The target is a protein containing a CMP/dCMP-type deaminase domain. The site spans its N-terminal helices and the loop between them, along with two loop-and-strand patches later in the chain. The binder is an antibody Fv.

Target sequence: MDIFLNNLKKTRLSDEDAKLIQAAKETADKLHLEGIHEVASALRTSKKHIYTGIHTNANVGFADVCGEVAAMCHALAHGEREYEAIVAVWGDGKGRYELLSPCGRCRELIGDFSEETYVIVGSLDEPYKVKVSDLLPLKYHRLSKES

Starting antibody: VH: EVQLVQSGAEVKKPGASVKVSCKASGYTFTSYFMYWVRQAPGQGLEWIGEIDPANGETNFNEKFKSRATLTVDTSTSTAYLELSSLRSEDTAVYYCARGTLGTYWGQGTLVTVSS VL: DIQMTQSPSSLSASVGDRVTITCKASQNVYFLLAWFQQKPGKAPKGLIYSANQLASGVPSRFSGSGSGTDFTLTISSLQPEDFATYYCQQGLKFPYTFGQGTKVEIK

The two are predicted to dock like this:
Amino acid sequence: MDIFLNNLKKTRLSDEDAKLIQAAKETADKLHLEGIHEVASALRTSKKHIYTGIHTNANVGFADVCGEVAAMCHALAHGEREYEAIVAVWGDGKGRYELLSPCGRCRELIGDFSEETYVIVGSLDEPYKVKVSDLLPLKYHRLSKES
Amino acid sequence: EVQLVQSGAEVKKPGASVKVSCKASGYTFTSYFMYWVRQAPGQGLEWIGEIDPANGETNFNEKFKSRATLTVDTSTSTAYLELSSLRSEDTAVYYCARGTLGTYWGQGTLVTVSS
Amino acid sequence: DIQMTQSPSSLSASVGDRVTITCKASQNVYFLLAWFQQKPGKAPKGLIYSANQLASGVPSRFSGSGSGTDFTLTISSLQPEDFATYYCQQGLKFPYTFGQGTKVEIK
């Protein structure tokens, strides 16, 4: 853990990144349902548009949907594929929040769109952003993409 | 438990330099920024600058940028503030604090600058 | 630089009182606001981070609220150990800046 964190290139948040965290917090509050909808994600596209999504706990765990996936699909539905930054926030519906790192599935998906996309991570007392490529070293790449 | 233990009080003459240490324990030293603050007698808190112990990158209050140096020694989990060209108005208690929002603080180091 | 202005500069209160301290930022700092307690001759102690998150080991009688430019620290029932000076700090833009402090004294 310490060796990995020592090599991680942390970038300070901008005003736009603080706004993005705030959007995720507000989405988590607005859509809160204990046990089902507690994590919201927000992403900012290269056109500076913000799209939000909400995590859904399903009856069968494999059917769960991450907030990041929901936010990316939301942006895709509006024709936007270029993402600058993404964040996920857990909320208890009572004013307590936590930043969440993306799960492995979300790291793969974000990285497939761009390895340069920033992911806001850390904690609310020390938030920072990192490139998604730094969260998934040696990411799988198909050798024959043309057919 | 998180602890930040600072070096002892210093008395300096104008024009000298001082180097204050801050030894961290109870957490992963490279996972958090370390910042430095001073408090002149009877005054409020003034932010000096910060260092990322993971890579040595620094940011400074412009007021101190020409005179302040922040370094770390990760093998001993210790951060250092060096302040040069001291003046009498640099007399203050100097604190290290962990993180952007200062959740843990060192006990303070009094630096007195007098002729 | 973002200026942080606290109100009041000092107050007198009795054990058991509800105490409210405000902090105003000259610019939007979103949620990046901390509160500290400092007793005479001691280092500051973190109370609240990110506007409303209670730091580890801090009693639940302390709470924070607000966002943007207007923030509040509340002590719901003042205890003898709470007589101190309280500071706010913004953590959005360099240089990080502190409020001038609010001294809470025994009435």

Numbering runs sequentially along each chain, without an antibody scheme. Nothing here is measured: every structure and outcome is a computed prediction.

At the start, heavy-chain E50 and E57 form salt bridges with target R12 and K9, while heavy-chain Y32, F33 and T100 gather around target E126. Light-chain Y30 and F31 lie against the target helix carrying A18, K19 and I21. This design is the initial running best.

Round 1 tries heavy-chain F33E+T100K with light-chain Q53I. In terms of predicted binding, this is a large step backward from the running best. Originally, heavy-chain F33 rests against target R12 and E126, heavy-chain T100 hydrogen-bonds to both, and light-chain Q53 bonds to target G95 and R96. The replacements put new charges beside charged target residues and remove a hydrogen-bonding amide. The variant cannot be placed reliably, however, so the cause remains open.

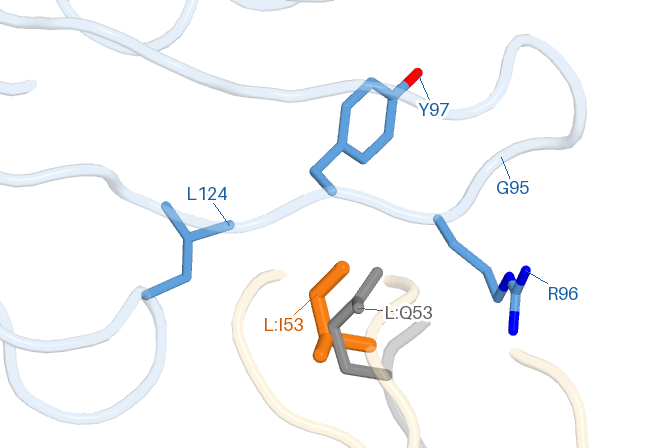
Light-chain Q53I, with the old side chain in gray, the new one in orange, and target G95, R96, Y97 and L124 in blue. The close-ups each come from a single predicted structure, whose polar contacts are dashed; the text counts only contacts that most of the models share.

Round 2 pairs heavy-chain T100S with light-chain F94L. Predicted affinity for the target improves greatly, and both replacements are kept. The serine retains a backbone hydrogen bond to target E126 but lacks threonine's side-chain bonds to target R12 and E126. The leucine still leans on target R12, while heavy-chain F33 no longer does, and the backbone of heavy-chain T30 gains a bond to target K10. Smaller side chains may ease crowding around the arginine, though the contacts alone hardly explain so large a gain.

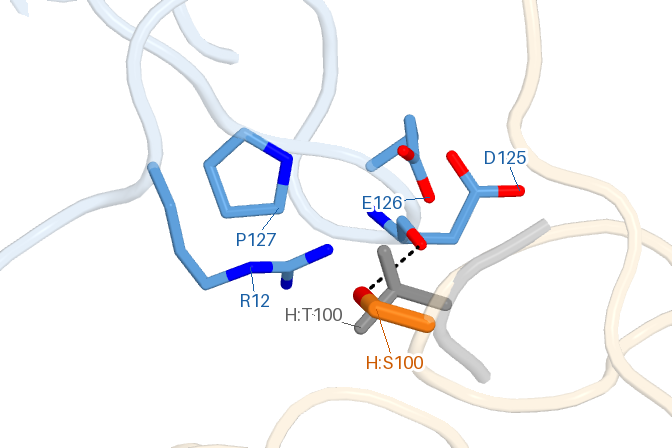
Heavy-chain T100S beside target R12, D125, E126 and P127.

Round 3 brings heavy-chain M34I+L101Q and light-chain K93Y. This variant is expected to bind more avidly than the running best, and takes its place. Heavy-chain position 34 has no lasting target contact either way. At heavy-chain 101, a leucine lying against target D125 becomes a glutamine bonded to the backbone of target L124, plausibly a better match for an acidic loop. Light-chain Y93 trades lysine's salt bridge with target D15 for a hydrogen bond and close packing. No single replacement can claim the credit.

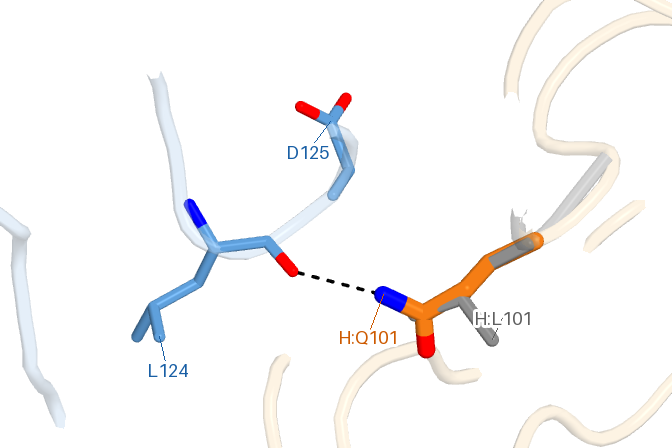
Heavy-chain L101Q beside target L124 and D125.

Round 4 tests heavy-chain Y32N+A54Y with light-chain S50N. Relative to the running best, the set is predicted to strongly disfavor complex formation. Where heavy-chain A54 only grazes target N6, the tyrosine spreads across target L5 through K9 and bonds to their stretch of backbone. Both asparagines keep their predecessors' partners. Yet heavy-chain S100 and Q101 lose hydrogen bonds to target E126 and L124, and light-chain Y49 comes off target L124. The added contacts may come at the expense of that loop.

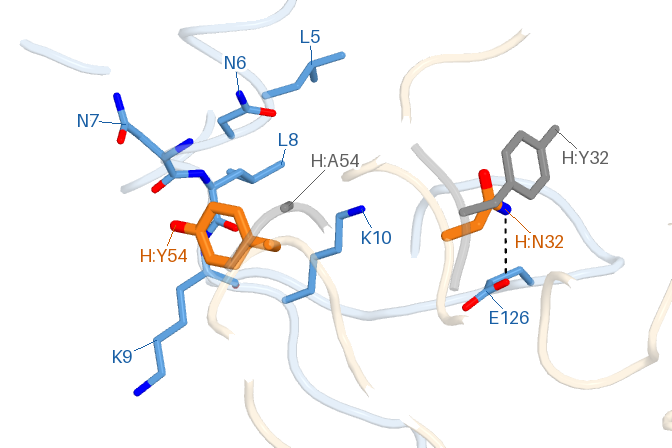
Heavy-chain Y32N+A54Y with target L5 through K10 and E126.

Round 5 makes light-chain F31P+N52R+L94I. Computed affinity declines sharply. In the running best, light-chain F31 covers target A18, I21 and L124, light-chain N52 bonds to the backbone of target G95, and light-chain L94 meets target R12. No trustworthy arrangement emerges for the variant. Proline is a reasonable suspect, since it removes a broad hydrophobic surface and constrains the loop, but it is not tested alone.

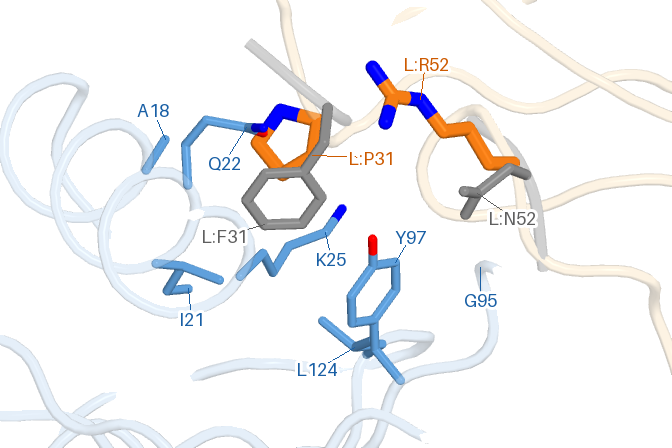
Light-chain F31P+N52R, laid onto the earlier design's pose, near target A18, I21, G95 and L124.

Round 6 combines heavy-chain S100R with light-chain Q53F+Y96A. The calculations indicate that this disfavors complex formation. The arginine gives up serine's side-chain bond to target E126 and sits near target R12, where like charges probably repel. Light-chain F53 rests on target R96, Y97 and L124, but its ring cannot reproduce glutamine's bonds to the backbone of target G95 and Y97. Light-chain A96 loses the tyrosine's faint contact with target R12.

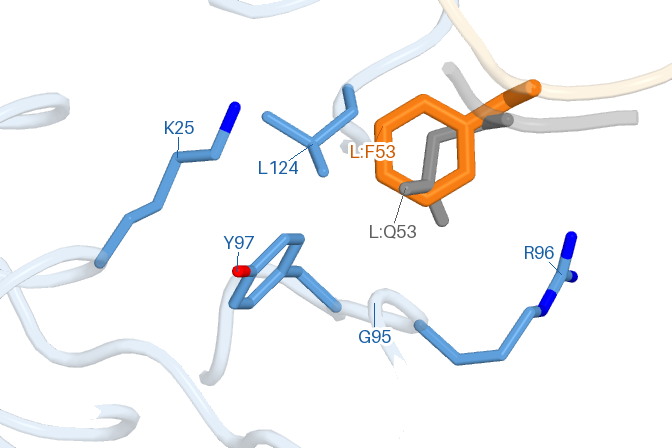
Light-chain Q53F among target K25, G95, R96, Y97 and L124.

Round 7 tries heavy-chain F33G+S100A with light-chain L32F. For modelled binding, this is a major step backward. The new phenylalanine sits more fully against target A18 and P127 than leucine does. Both heavy-chain positions, though, go from hydrogen-bonding with target E126 to merely brushing it, which suggests that holding this glutamate matters more than the extra packing.

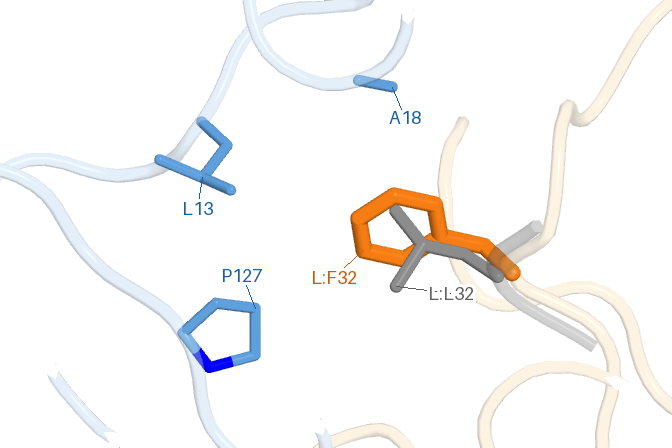
Light-chain L32F near target L13, A18 and P127.

Round 8 makes light-chain V29I+Y30V. Predicted affinity improves, and the pair joins the running best. Light-chain position 29 has no persistent target contact before or after, and the valine covers the same target D15, A18 and K19 as the tyrosine. Elsewhere, heavy-chain S100 shifts a hydrogen bond from target E126 to the backbone of target D125, heavy-chain T103 meets that aspartate, and light-chain L32 settles onto target P127. Light-chain N52 and L92 lose contacts with target G95 and A18. A subtle reseating may be responsible, as no one contact explains the gain.

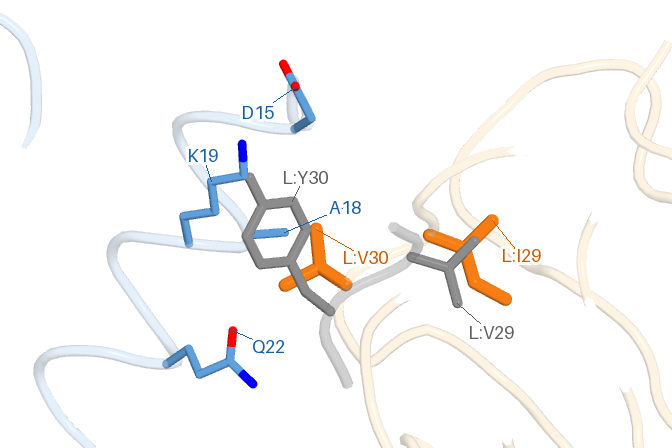
Light-chain V29I+Y30V beside target D15, A18, K19 and Q22.

Round 9 pairs heavy-chain D52E with light-chain Y96E. The variant is expected to bind less avidly than the running best. Heavy-chain D52 forms a salt bridge with target K10, which the longer glutamate scarcely touches. Light-chain E96 turns a hydrogen bond with target R12 into a salt bridge, while heavy-chain S100 loses its bond to target D125. Complementary charge apparently needs suitable geometry too.

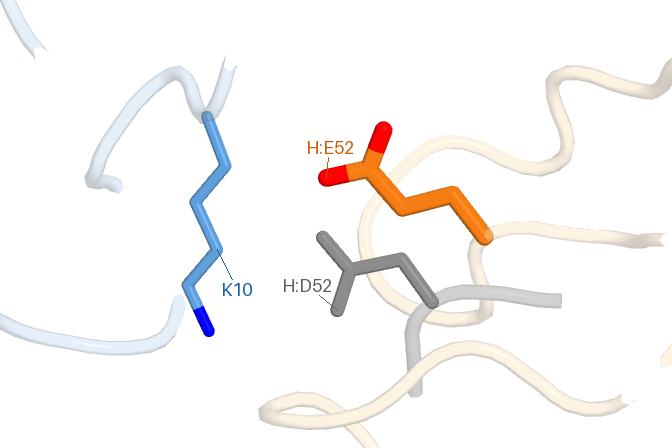
Heavy-chain D52E beside target K10.

Round 10 tests heavy-chain T30N+F33N with light-chain L32V. In the model, this seems to disfavor complex formation relative to the running best. Heavy-chain N30 keeps the hydrogen bond to target N6 but loses threonine's packing, and light-chain V32 no longer reaches target P127. Heavy-chain N33 adds a bond to target E126, which may be too little to offset the lost surface.

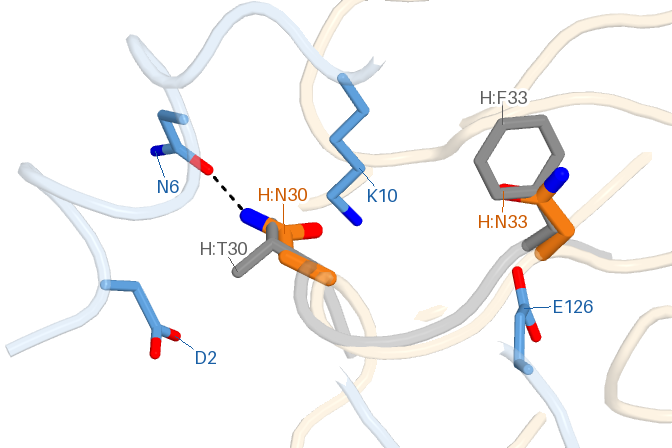
Heavy-chain T30N+F33N with target D2, N6, K10 and E126.

Round 11 makes light-chain V30L+L32I. Predicted affinity declines steeply. Beforehand, these positions rest on target D15, A18 and K19 and on target P127, respectively. Afterward, the placement is too uncertain to read contacts from. Both replacements stay hydrophobic, so length or branching may be the issue.

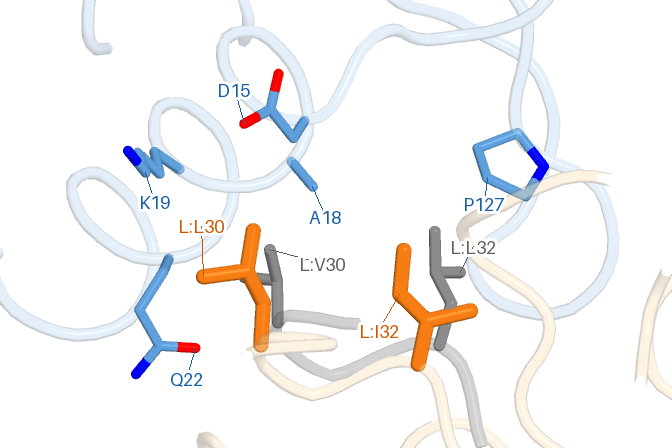
Light-chain V30L+L32I near target D15, A18, K19 and P127.

Round 12 combines heavy-chain F33Y with light-chain F31L. By calculation, the pair makes complex formation less favorable. The tyrosine preserves the contacts with target E126. The leucine keeps target A18 and reaches target K25, but leaves target I21 and L124, and light-chain bonds to target G95 and R96 disappear. Despite new contacts elsewhere, losing the ring that spans helix and loop is a plausible cause.

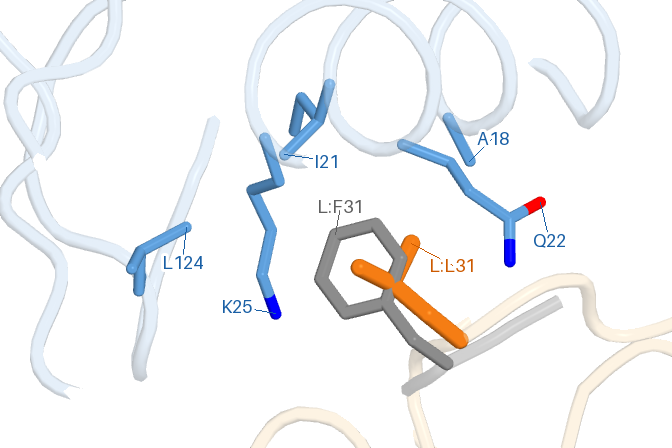
Light-chain F31L among target A18, I21, Q22, K25 and L124.

Round 13 tries heavy-chain S100R+T103Y. In terms of predicted binding, it is a step backward. This time the arginine forms a salt bridge with target E126 and bonds to target S123, replacing serine's bonds to target D125 and E126. The tyrosine loses threonine's contact with target D125. Heavy-chain R98 also loses its salt bridge there, and heavy-chain Y32 and F33 lose contacts with target E126. The added bulk probably disturbs the network around this loop.

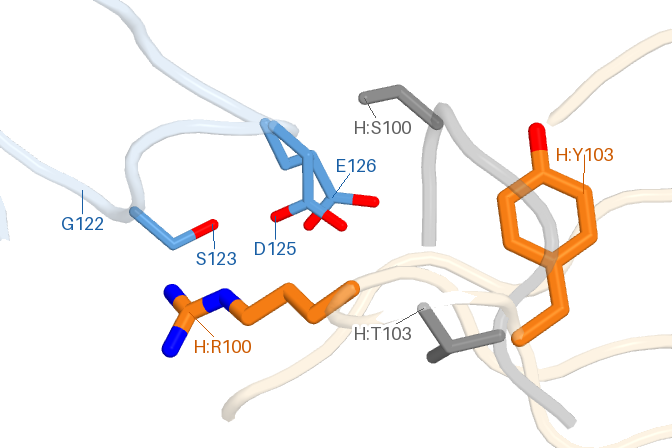
Heavy-chain S100R+T103Y, with the old binder laid onto the new pose, near target G122, S123, D125 and E126.

Round 14 makes light-chain Y49I+Y93W. Computed affinity for the target is reduced. The tryptophan lies more fully against target D15 than the tyrosine does. The isoleucine still touches target L124 and D125 but lacks a hydroxyl for target R96, and light-chain Q53 and L54 lose bonds to target G95 and R96. Loosening this polar patch may outweigh the added packing.

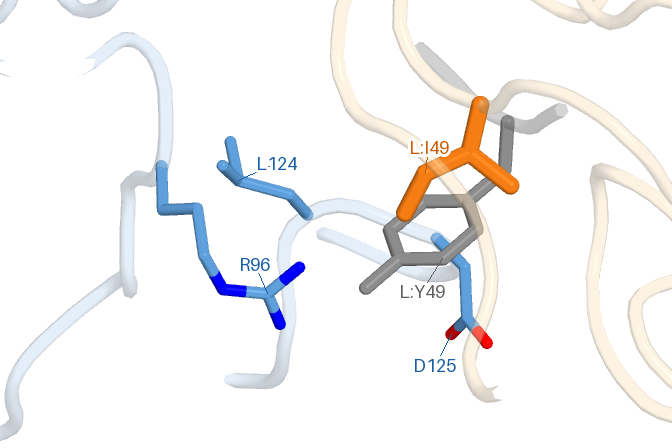
Light-chain Y49I beside target R96, L124 and D125.

The best design overall is the one from round 8, carrying heavy-chain M34I+T100S+L101Q and light-chain V29I+Y30V+K93Y+F94L. It is predicted to bind far better than the start, with a confidently modelled interface.

Its sequence: VH: EVQLVQSGAEVKKPGASVKVSCKASGYTFTSYFIYWVRQAPGQGLEWIGEIDPANGETNFNEKFKSRATLTVDTSTSTAYLELSSLRSEDTAVYYCARGSQGTYWGQGTLVTVSS VL: DIQMTQSPSSLSASVGDRVTITCKASQNIVFLLAWFQQKPGKAPKGLIYSANQLASGVPSRFSGSGSGTDFTLTISSLQPEDFATYYCQQGLYLPYTFGQGTKVEIK

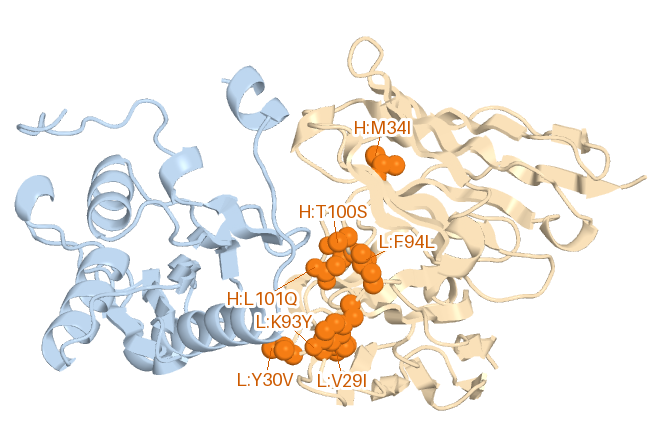
The whole final complex, with the target in pale blue, the binder in pale orange, and side chains that differ from the start as orange spheres.

What does this target want? Since every round changes several residues, preferences at single positions are inferences. Around target L124, D125 and E126, the predictions favor a closely fitted polar network: a small hydroxyl side chain at heavy-chain 100, glutamine at 101, threonine at 103 and arginine at 98, supported by the rings of heavy-chain Y32 and F33. The target's basic K9, K10 and R12 are matched by acidic heavy-chain E57, D52 and E50, with light-chain L94 and Y96 also meeting the arginine.

Along the target helix and at target P127, the predictions favor specific hydrophobic shapes: compact valine at light-chain 30, phenylalanine at 31 and leucine at 32. Target G95 through Y97 is best served by hydrogen-bonding partners such as light-chain Y49 and Q53. The predictions argue against long positive side chains at heavy-chain 100, against assuming that conservative replacements are harmless, and against gaining a local contact at the cost of the surrounding hydrogen bonds.